# Side-chain replacements in a nanobody against a Mycobacteriales thioesterase domain-containing protein

Target, a thioesterase domain-containing protein from Mycobacteriales: MLSESGPMSRPMQTTPGHLLGQMGFRDVLDTDDELIVEMDNRPDLTNTRGALQGGLVATLVDIAAGRLAGRHVGPGQDVTTADMNIHYLAPIVAGPARAVATIVRAGRRLIVTSVDVVDAGRDRLAARATLSFAVLDSR

Starting nanobody, numbered sequentially along the chain: QVQLQESGGGLVQAGGSLRLSCKASGILLDPFIVTWYRQAPGKERELVALITSVDKKHTVDSVKGRFTISRDNVQNTVYLEMNNLKPEDTAVYYCNAYDRESGDFYWGQGTQVTVSS

Structure prediction before any mutation:
């Protein structure tokens, strides 16, 4: 994954040719309190057992949560991922993989999010994650 | 014993309108993400529209401007208002509710929509 330039961590950019842009992320809902992003379960993204690679599930989670957390900071502020805890509960074999991110707490210095990832083609909760983001001032 | 019941399907001519209902019993839909899907013969099930617990809405491009999802918490019902129907909208329409607390999904039995030319 290529990093964006800048003083702090930045939300992922999806441009043609960028690795993350090649994964086919699709926005379903983008609001202040809830963000839903999908990706298809393409054969080139699966492990040797036909399930979406766990690292890509984690990437989807981080993208969804980070974008949501970034909506809760003010001008001159940014967020950076402080930690992620993810439990892989079932394989994603049909897709699309759908990440449903919500705010758990948006504090002054710390934002905590929760993300469910479902295999929408099989009606199966596939992963559950909690992420925390540190709020960074530009000055 | 949560149950979802779809209704409002039927046969309609192209350009016509239908309003589908997804009524729940055994649980309140208020906190759920409710999604309408459709499945045409020989095709995979596809998302059509969804509505969140705070009434944020999404519709897919193929039906945007023609279909509207809405929620009535007093009636414990989610609606799909379908206007300017086209033959390619012919499918069985299903509602689905996802409970983030439990991780459980609930489905209705489906309602047939047939659009004749």
């Amino acid at each position: 994954m290529l990093s964006e330039s800048g003083p702090m961590s930045r939300p992922m950019q999806t441009t043609p040719g960028h690795l993350l842009g090649q994964m086919g992320f699709r926005d379903v809902l983008d609001t202040d309190d809830e963000l839903i992003v999908e990706m298809d379960n393409r054969p080139d993204l699966t492990n040797t057992r036909g399930a979406l690679q766990g690292g890509l599930v984690a990437t989807l989670v981080d993208i969804a949560a980070g974008r949501l957390a970034g909506r809760h900071v003010g001008p001159g502020q940014d967020v950076t991922t402080a930690d992620m805890n993810i439990h892989y509960l079932a394989p994603i074999v049909a897709g699309p993989a759908r990440a449903v991110a919500t705010i758990v707490r948006a504090g002054r210095r710390l934002i905590v999010t929760s993300v469910d990832v479902v295999d929408a083609g099989r009606d199966r909760l596939a992963a559950r994650a909690t992420l925390s983001f540190a709020v960074l001032d530009s000055r | 014993q949560v149950q979802l019941q779809e209704s409002g399907g039927g046969l309609v001519q192209a350009g016509g309108s239908l309003r589908l209902s997804c009524k729940a019993s055994g649980i309140l839909l208020d906190p759920f993400i409710v999604t309408w899907y459709r499945q045409a013969p020989g095709k995979e099930r596809e998302l059509v529209a969804l509505i969140t617990s705070v009434d944020k809405k999404h519709t897919v491009d193929s039906v945007k401007g023609r279909f509207t999802i809405s929620r009535d918490n007093v009636q414990n019902t989610v609606y799909l208002e379908m206007n300017n129907l086209k033959p390619e909208d012919t499918a069985v329409y299903y509602c689905n509710a996802y409970d983030r607390e439990s991780g459980d999904f609930y489905w209705g039995q489906g309602t047939q929509v047939t659009v004749s030319s």

All structures and binding effects described here were computed rather than measured, and experiments might show otherwise.

## 1. F105Y

Replacing F105 in the binder's CDR3 with tyrosine was predicted to be very harmful. The phenylalanine had rested against target V118, D123 and R124, whereas the candidate could not be placed reliably on the target. Tyrosine differs only by a hydroxyl group, which suggested little tolerance for extra length or polarity at the ring's tip. The starting design remained the template, the best design so far.

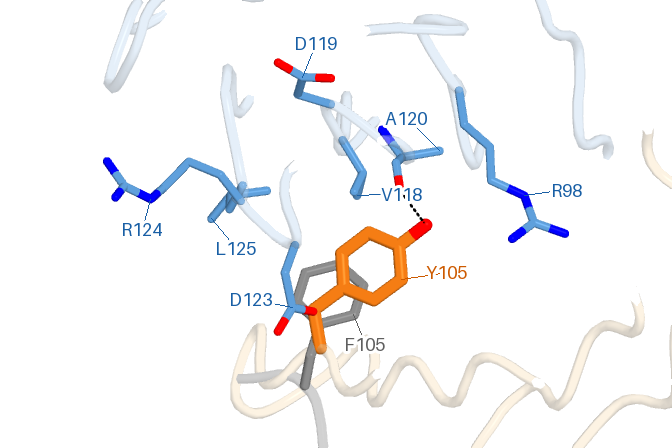
F105Y near target V118, D123 and R124, with the old side chain in gray, the new one in orange and target residues in blue. These views use one predicted model apiece and draw its polar contacts as dashes; the text counts only contacts that most of the models share.

## 2. G103M

G103M, also in CDR3, gave a large predicted loss and was dropped. The glycine had only grazed target L125 and R128, and with methionine the binding mode became uncertain. A long side chain may have crowded this spot, or the loop may have needed a backbone conformation that glycine adopts more easily.

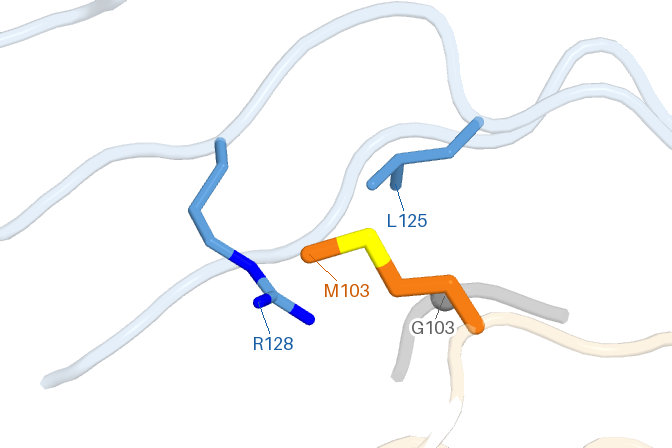
G103M with target L125 and R128.

## 3. F105H

Histidine in place of F105 was expected to reduce affinity sharply, so the template was unchanged. No dependable model of the complex emerged. Histidine retains a flat ring but is smaller and more polar, and it was probably a poorer partner for target V118 and the aliphatic parts of D123 and R124.

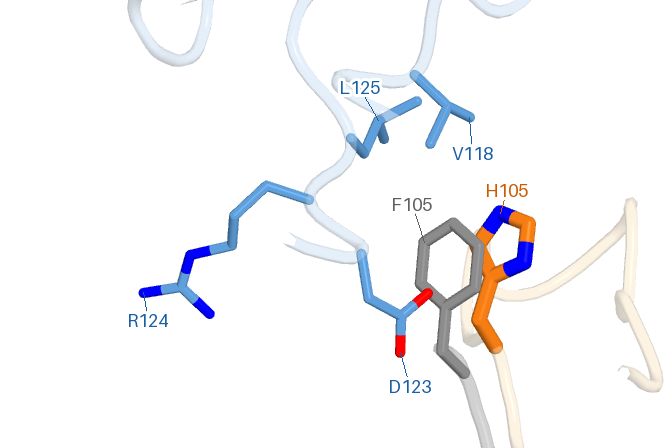
F105H with target V118, D123, R124 and L125.

## 4. K56R

The CDR2 replacement K56R was predicted to be helpful. Like lysine, arginine lay against target L29 and T31, but it also formed a salt bridge with target D33. Its longer reach and broad guanidinium group probably allowed it to engage the carboxylate without giving up the existing packing. This candidate became the template.

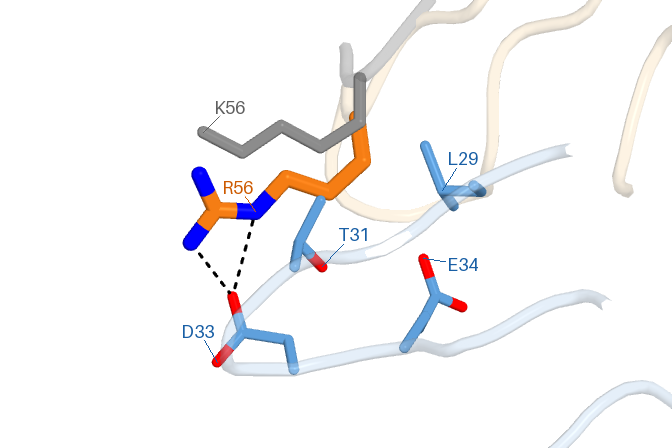
K56R with target L29, T31, D33 and E34.

## 5. S53A

S53A, in CDR2, brought a predicted gain and was carried forward alongside R56. The serine had made only marginal contact with target E34, and the alanine had no persistent contact with the target. The contacts therefore did not explain the gain, although removing the hydroxyl may have affected the loop's conformation.

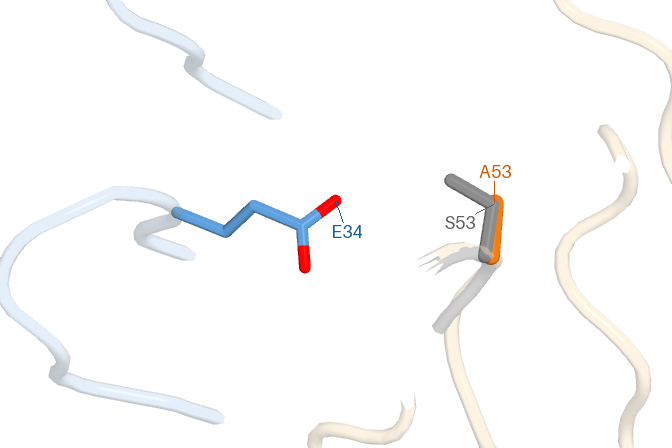
S53A with target E34.

## 6. L50E

Changing L50 in CDR2 to glutamate was predicted to be highly harmful, and the change was discarded. In the template, the leucine made a hydrophobic contact with V28 on a target strand. The candidate had no well-defined position on the target. A carboxylate is costly to remove from water, and a valine side chain offers it no hydrogen bond in return.

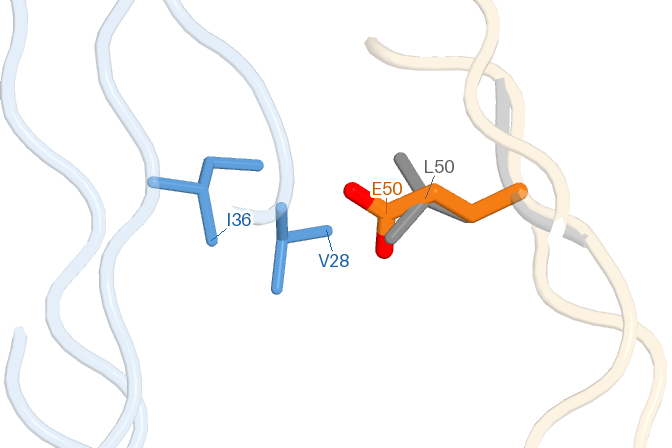
L50E laid onto the template's pose, with target V28 and I36.

## 7. L50Q

Glutamine at the same position also produced a large predicted loss, and L50 was retained. Again the model could not settle on a complex. Because a neutral amide failed as the acid had, charge alone was an unlikely cause. Both results were consistent with a need for a nonpolar side chain against target V28.

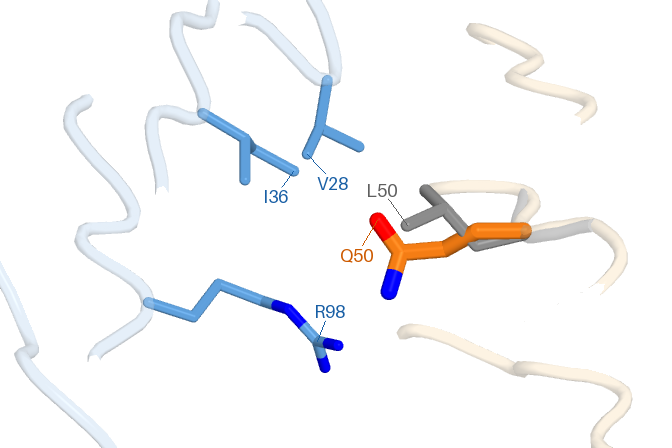
L50Q laid onto the template's pose, with target V28, I36 and R98.

## 8. F105L

F105L was expected to weaken binding greatly and was not kept. Leucine preserved the hydrophobic character of the residue facing target V118, D123 and R124, yet the candidate's placement was unreliable. Hydrophobicity was apparently insufficient here, and the size and flat face of the phenyl ring probably mattered as well.

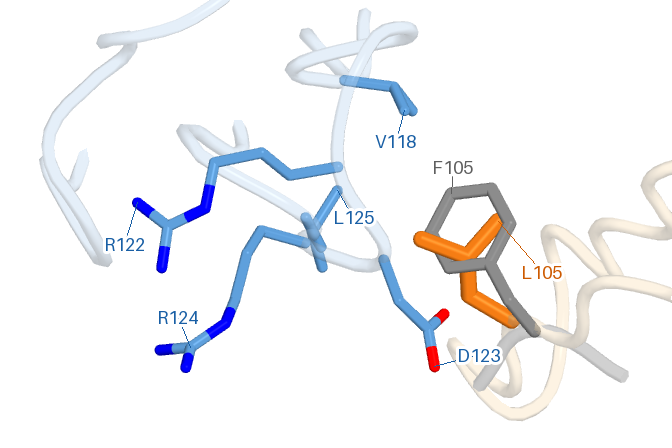
F105L with target V118, D123, R124 and L125.

## 9. R100T

A large predicted loss followed the replacement of R100 in CDR3 with threonine. The arginine had formed a salt bridge with target D116, hydrogen-bonded to target T102 and the backbone of target V100, and lain against V100 and D116. Threonine kept only the hydrogen bond from its own backbone to target R128.

Elsewhere, binder L50 gained contact with target I36, and the backbone of binder E101 bonded to target R128, but these did not compensate. A short, neutral side chain evidently could not replace arginine's reach and charge, and R100 stayed in the template.

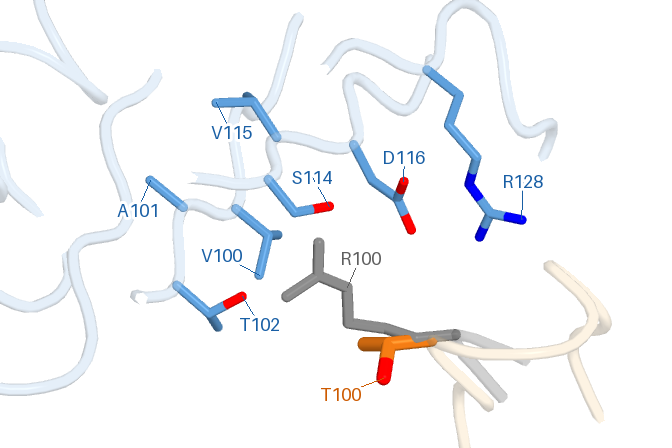
R100T with target V100, T102, S114, D116 and R128.

## 10. F105Y

F105Y, now applied to the template carrying A53 and R56, was again predicted to be very harmful and was rejected. As before, the model gave no trustworthy arrangement to compare with the phenylalanine's fit against target V118, D123 and R124. The CDR2 replacements had not made the added hydroxyl tolerable.

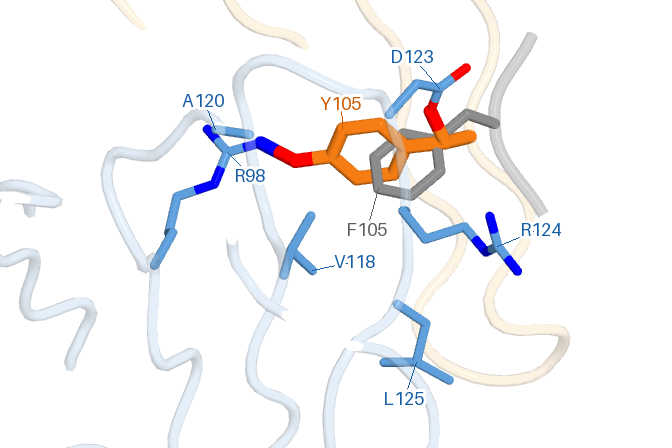
F105Y with target R98, V118, D123 and R124.

## 11. F105R

Arginine at position 105 was expected to reduce affinity markedly, leaving the template as it was. Although acidic target D123 offered a possible partner, no credible complex formed in the model. A flexible, charged side chain was presumably ill suited to covering target V118 beside the like-charged R124. Together, the replacements at this position pointed to a requirement for both phenylalanine's shape and its nonpolar character.

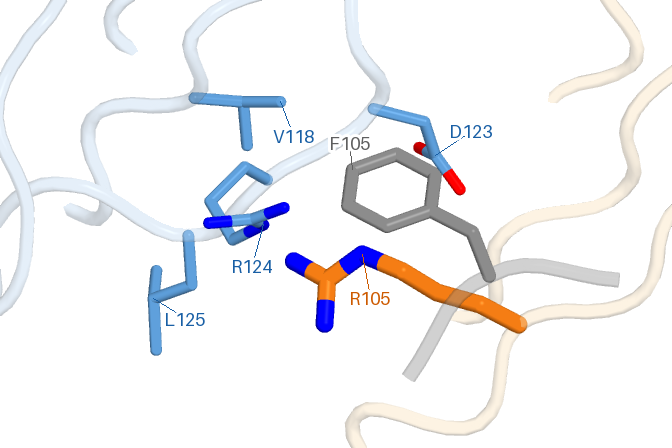
F105R with target V118, D123, R124 and L125.

## 12. V54L

The CDR2 replacement V54L was expected to enhance affinity. Valine had scarcely reached target D33 and E34, while the longer leucine settled against both. Acidic residues have nonpolar methylene groups beneath their carboxylates, and the added reach probably improved packing against these. L54 joined A53 and R56 in the template.

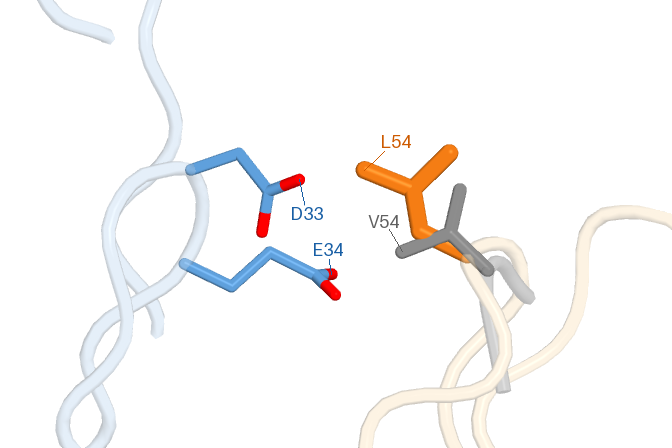
V54L with target D33 and E34.

## 13. D55G

D55G, in CDR2, was predicted to be harmless, with no clear benefit. Neither aspartate nor glycine maintained contact with the target. Removing the charge and freeing the backbone appeared to matter little at this position, and the template kept D55.

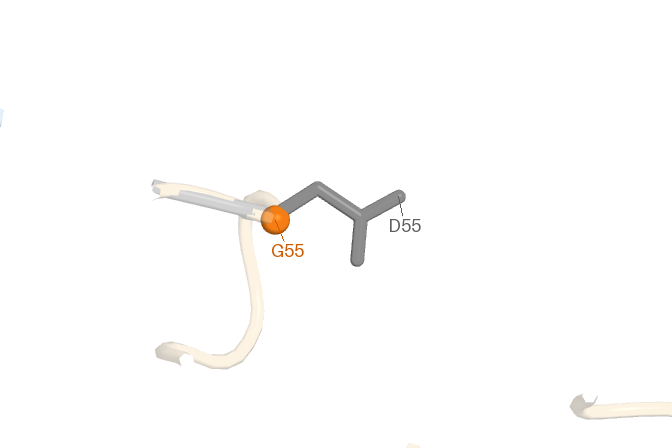
D55G, with no target residue close enough to be drawn.

## 14. D55G+E101A

Combining D55G with the CDR3 replacement E101A left predicted affinity essentially unchanged. Position 55 again had no lasting target contact, and alanine at 101 brushed target R128 as lightly as glutamate had. Despite its opposite charge, the glutamate had formed no steady salt bridge with R128, which may explain why it was dispensable. Neither replacement was carried forward.

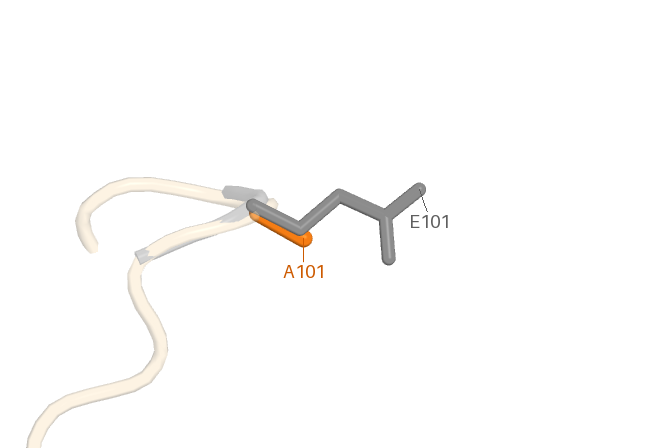
E101A, with no target residue close enough to be drawn.

## 15. Y98I+G103Y

The CDR3 pair Y98I+G103Y resulted in a large predicted loss and was set aside. Binder Y98 had hydrogen-bonded to target D116 and rested on target V118, while G103 had lain just within reach of target L125 and R128. The candidate's binding mode could not be established.

Isoleucine cannot supply the tyrosine's hydrogen bond, and tyrosine at 103 introduced bulk where methionine had already been unfavorable. Either replacement, or both, could have been responsible.

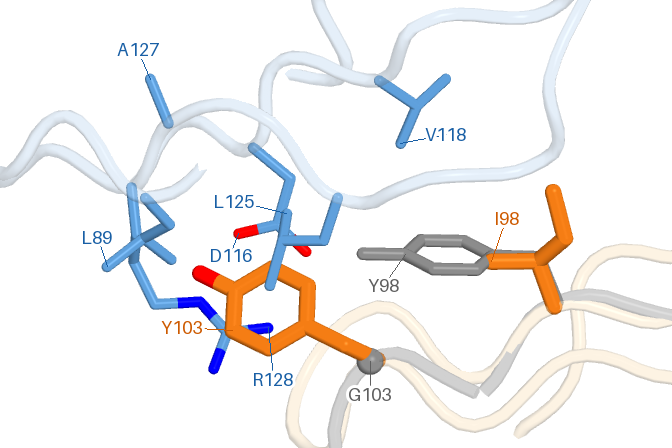
Y98I+G103Y laid onto the template's pose, with target D116, V118, L125 and R128.

## 16. F32L+R56N

F32L in CDR1 together with R56N in CDR2 was predicted to be helpful. Position 32 had no sustained target contact with either side chain. At 56, asparagine preserved the packing against target L29 and T31 and exchanged the salt bridge to D33 for hydrogen bonds with target T31, D33 and E34.

A compact amide, able to both donate and accept hydrogen bonds, plausibly suited this polar patch. However, neither replacement was tested alone, so the gain could not be assigned to one of them. Both entered the template.

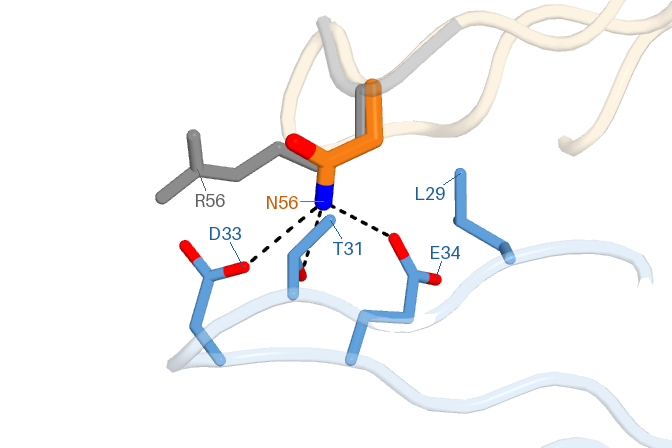
R56N with target L29, T31, D33 and E34.

## 17. N56F

Phenylalanine in place of N56 was expected to reduce affinity severely and was not adopted. The ring contacted target L29, T31, D33 and E34, but the asparagine's hydrogen bonds were gone. Binder L54 also lost its packing against target D33 and E34. The bulky ring may have displaced this neighbor while covering polar groups that it could not satisfy.

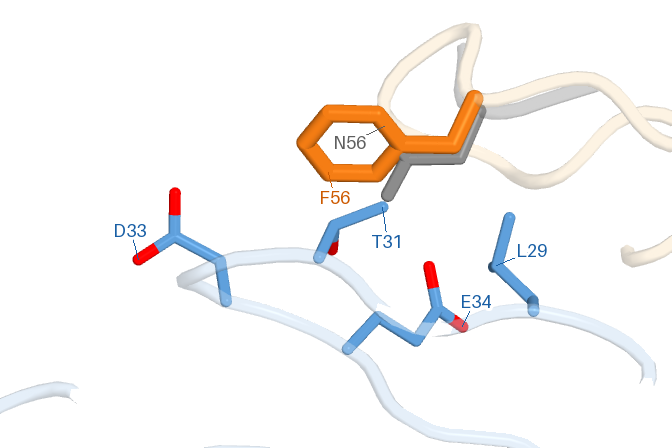
N56F with target L29, T31, D33 and E34.

## 18. L54R+N56K

The CDR2 pair L54R+N56K gave a predicted loss. Arginine at 54 kept contact with target D33 and E34 and added a salt bridge to D33. Lysine at 56 still lay against target L29 and T31 but made none of the asparagine's hydrogen bonds. The new salt bridge may have been worth less than the lost bonds, although the two replacements were not separated. The template retained L54 and N56.

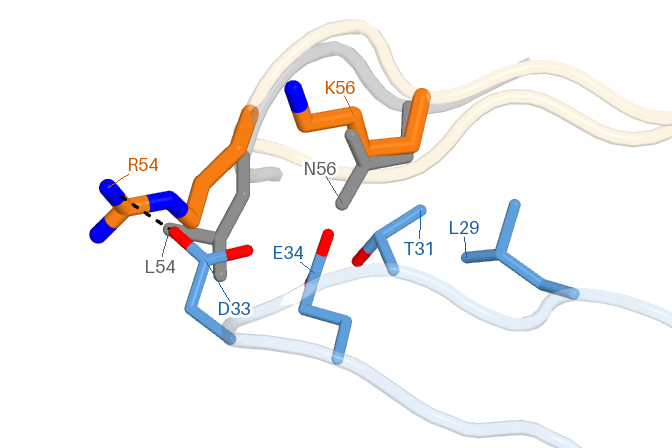
L54R+N56K with target L29, T31, D33 and E34.

## Final design

The best design was candidate 16, which differed from the start by F32L+S53A+V54L+K56N. It showed a large predicted gain over the starting nanobody, and its interface was modelled with confidence.

Final sequence: QVQLQESGGGLVQAGGSLRLSCKASGILLDPLIVTWYRQAPGKERELVALITALDNKHTVDSVKGRFTISRDNVQNTVYLEMNNLKPEDTAVYYCNAYDRESGDFYWGQGTQVTVSS

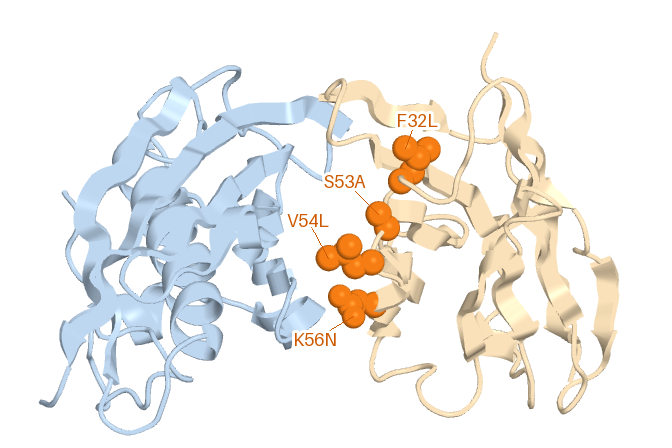
The final complex, with the target in pale blue, the binder in pale orange and the side chains that differ from the start as orange spheres.

## What the predictions favored

The predictions favored preserving the CDR3 contacts with the target's strands. Binder position 100 called for a long, positively charged hydrogen-bond donor: in the final model, arginine paired with target D116, bonded to target T102 and S114, and lay against target V100. Position 105 favored phenylalanine against target V118, D123 and R124, with tyrosine, histidine, leucine and arginine all strongly disfavored. Position 103 was best left as glycine. Y98 linked target D116 and V118, although its contribution was never isolated.

In CDR2, position 50 favored a hydrophobic side chain against target V28, and polar replacements were costly. Around target T31, D33 and E34, the preferred combination was alanine at 53, leucine at 54 and a side chain at 56 that made polar bonds to this patch. Arginine served there, as did asparagine in the best design, while lysine did less well and phenylalanine was a replacement to avoid. The acidic side chains at binder positions 55 and 101 appeared dispensable.

The remaining contacts were not varied, so their importance was untested. Binder I33 rested on target V100, T52 bonded to target E34, and H58 bonded to the backbone of target V28. From the framework, Y37 engaged target R98, R45 engaged target D123 and the backbone of A120, and W107 also bonded to D123. Overall, the predictions favored keeping these contacts, L50 and the CDR3 core intact while refining the fit of CDR2 to the target's acidic patch.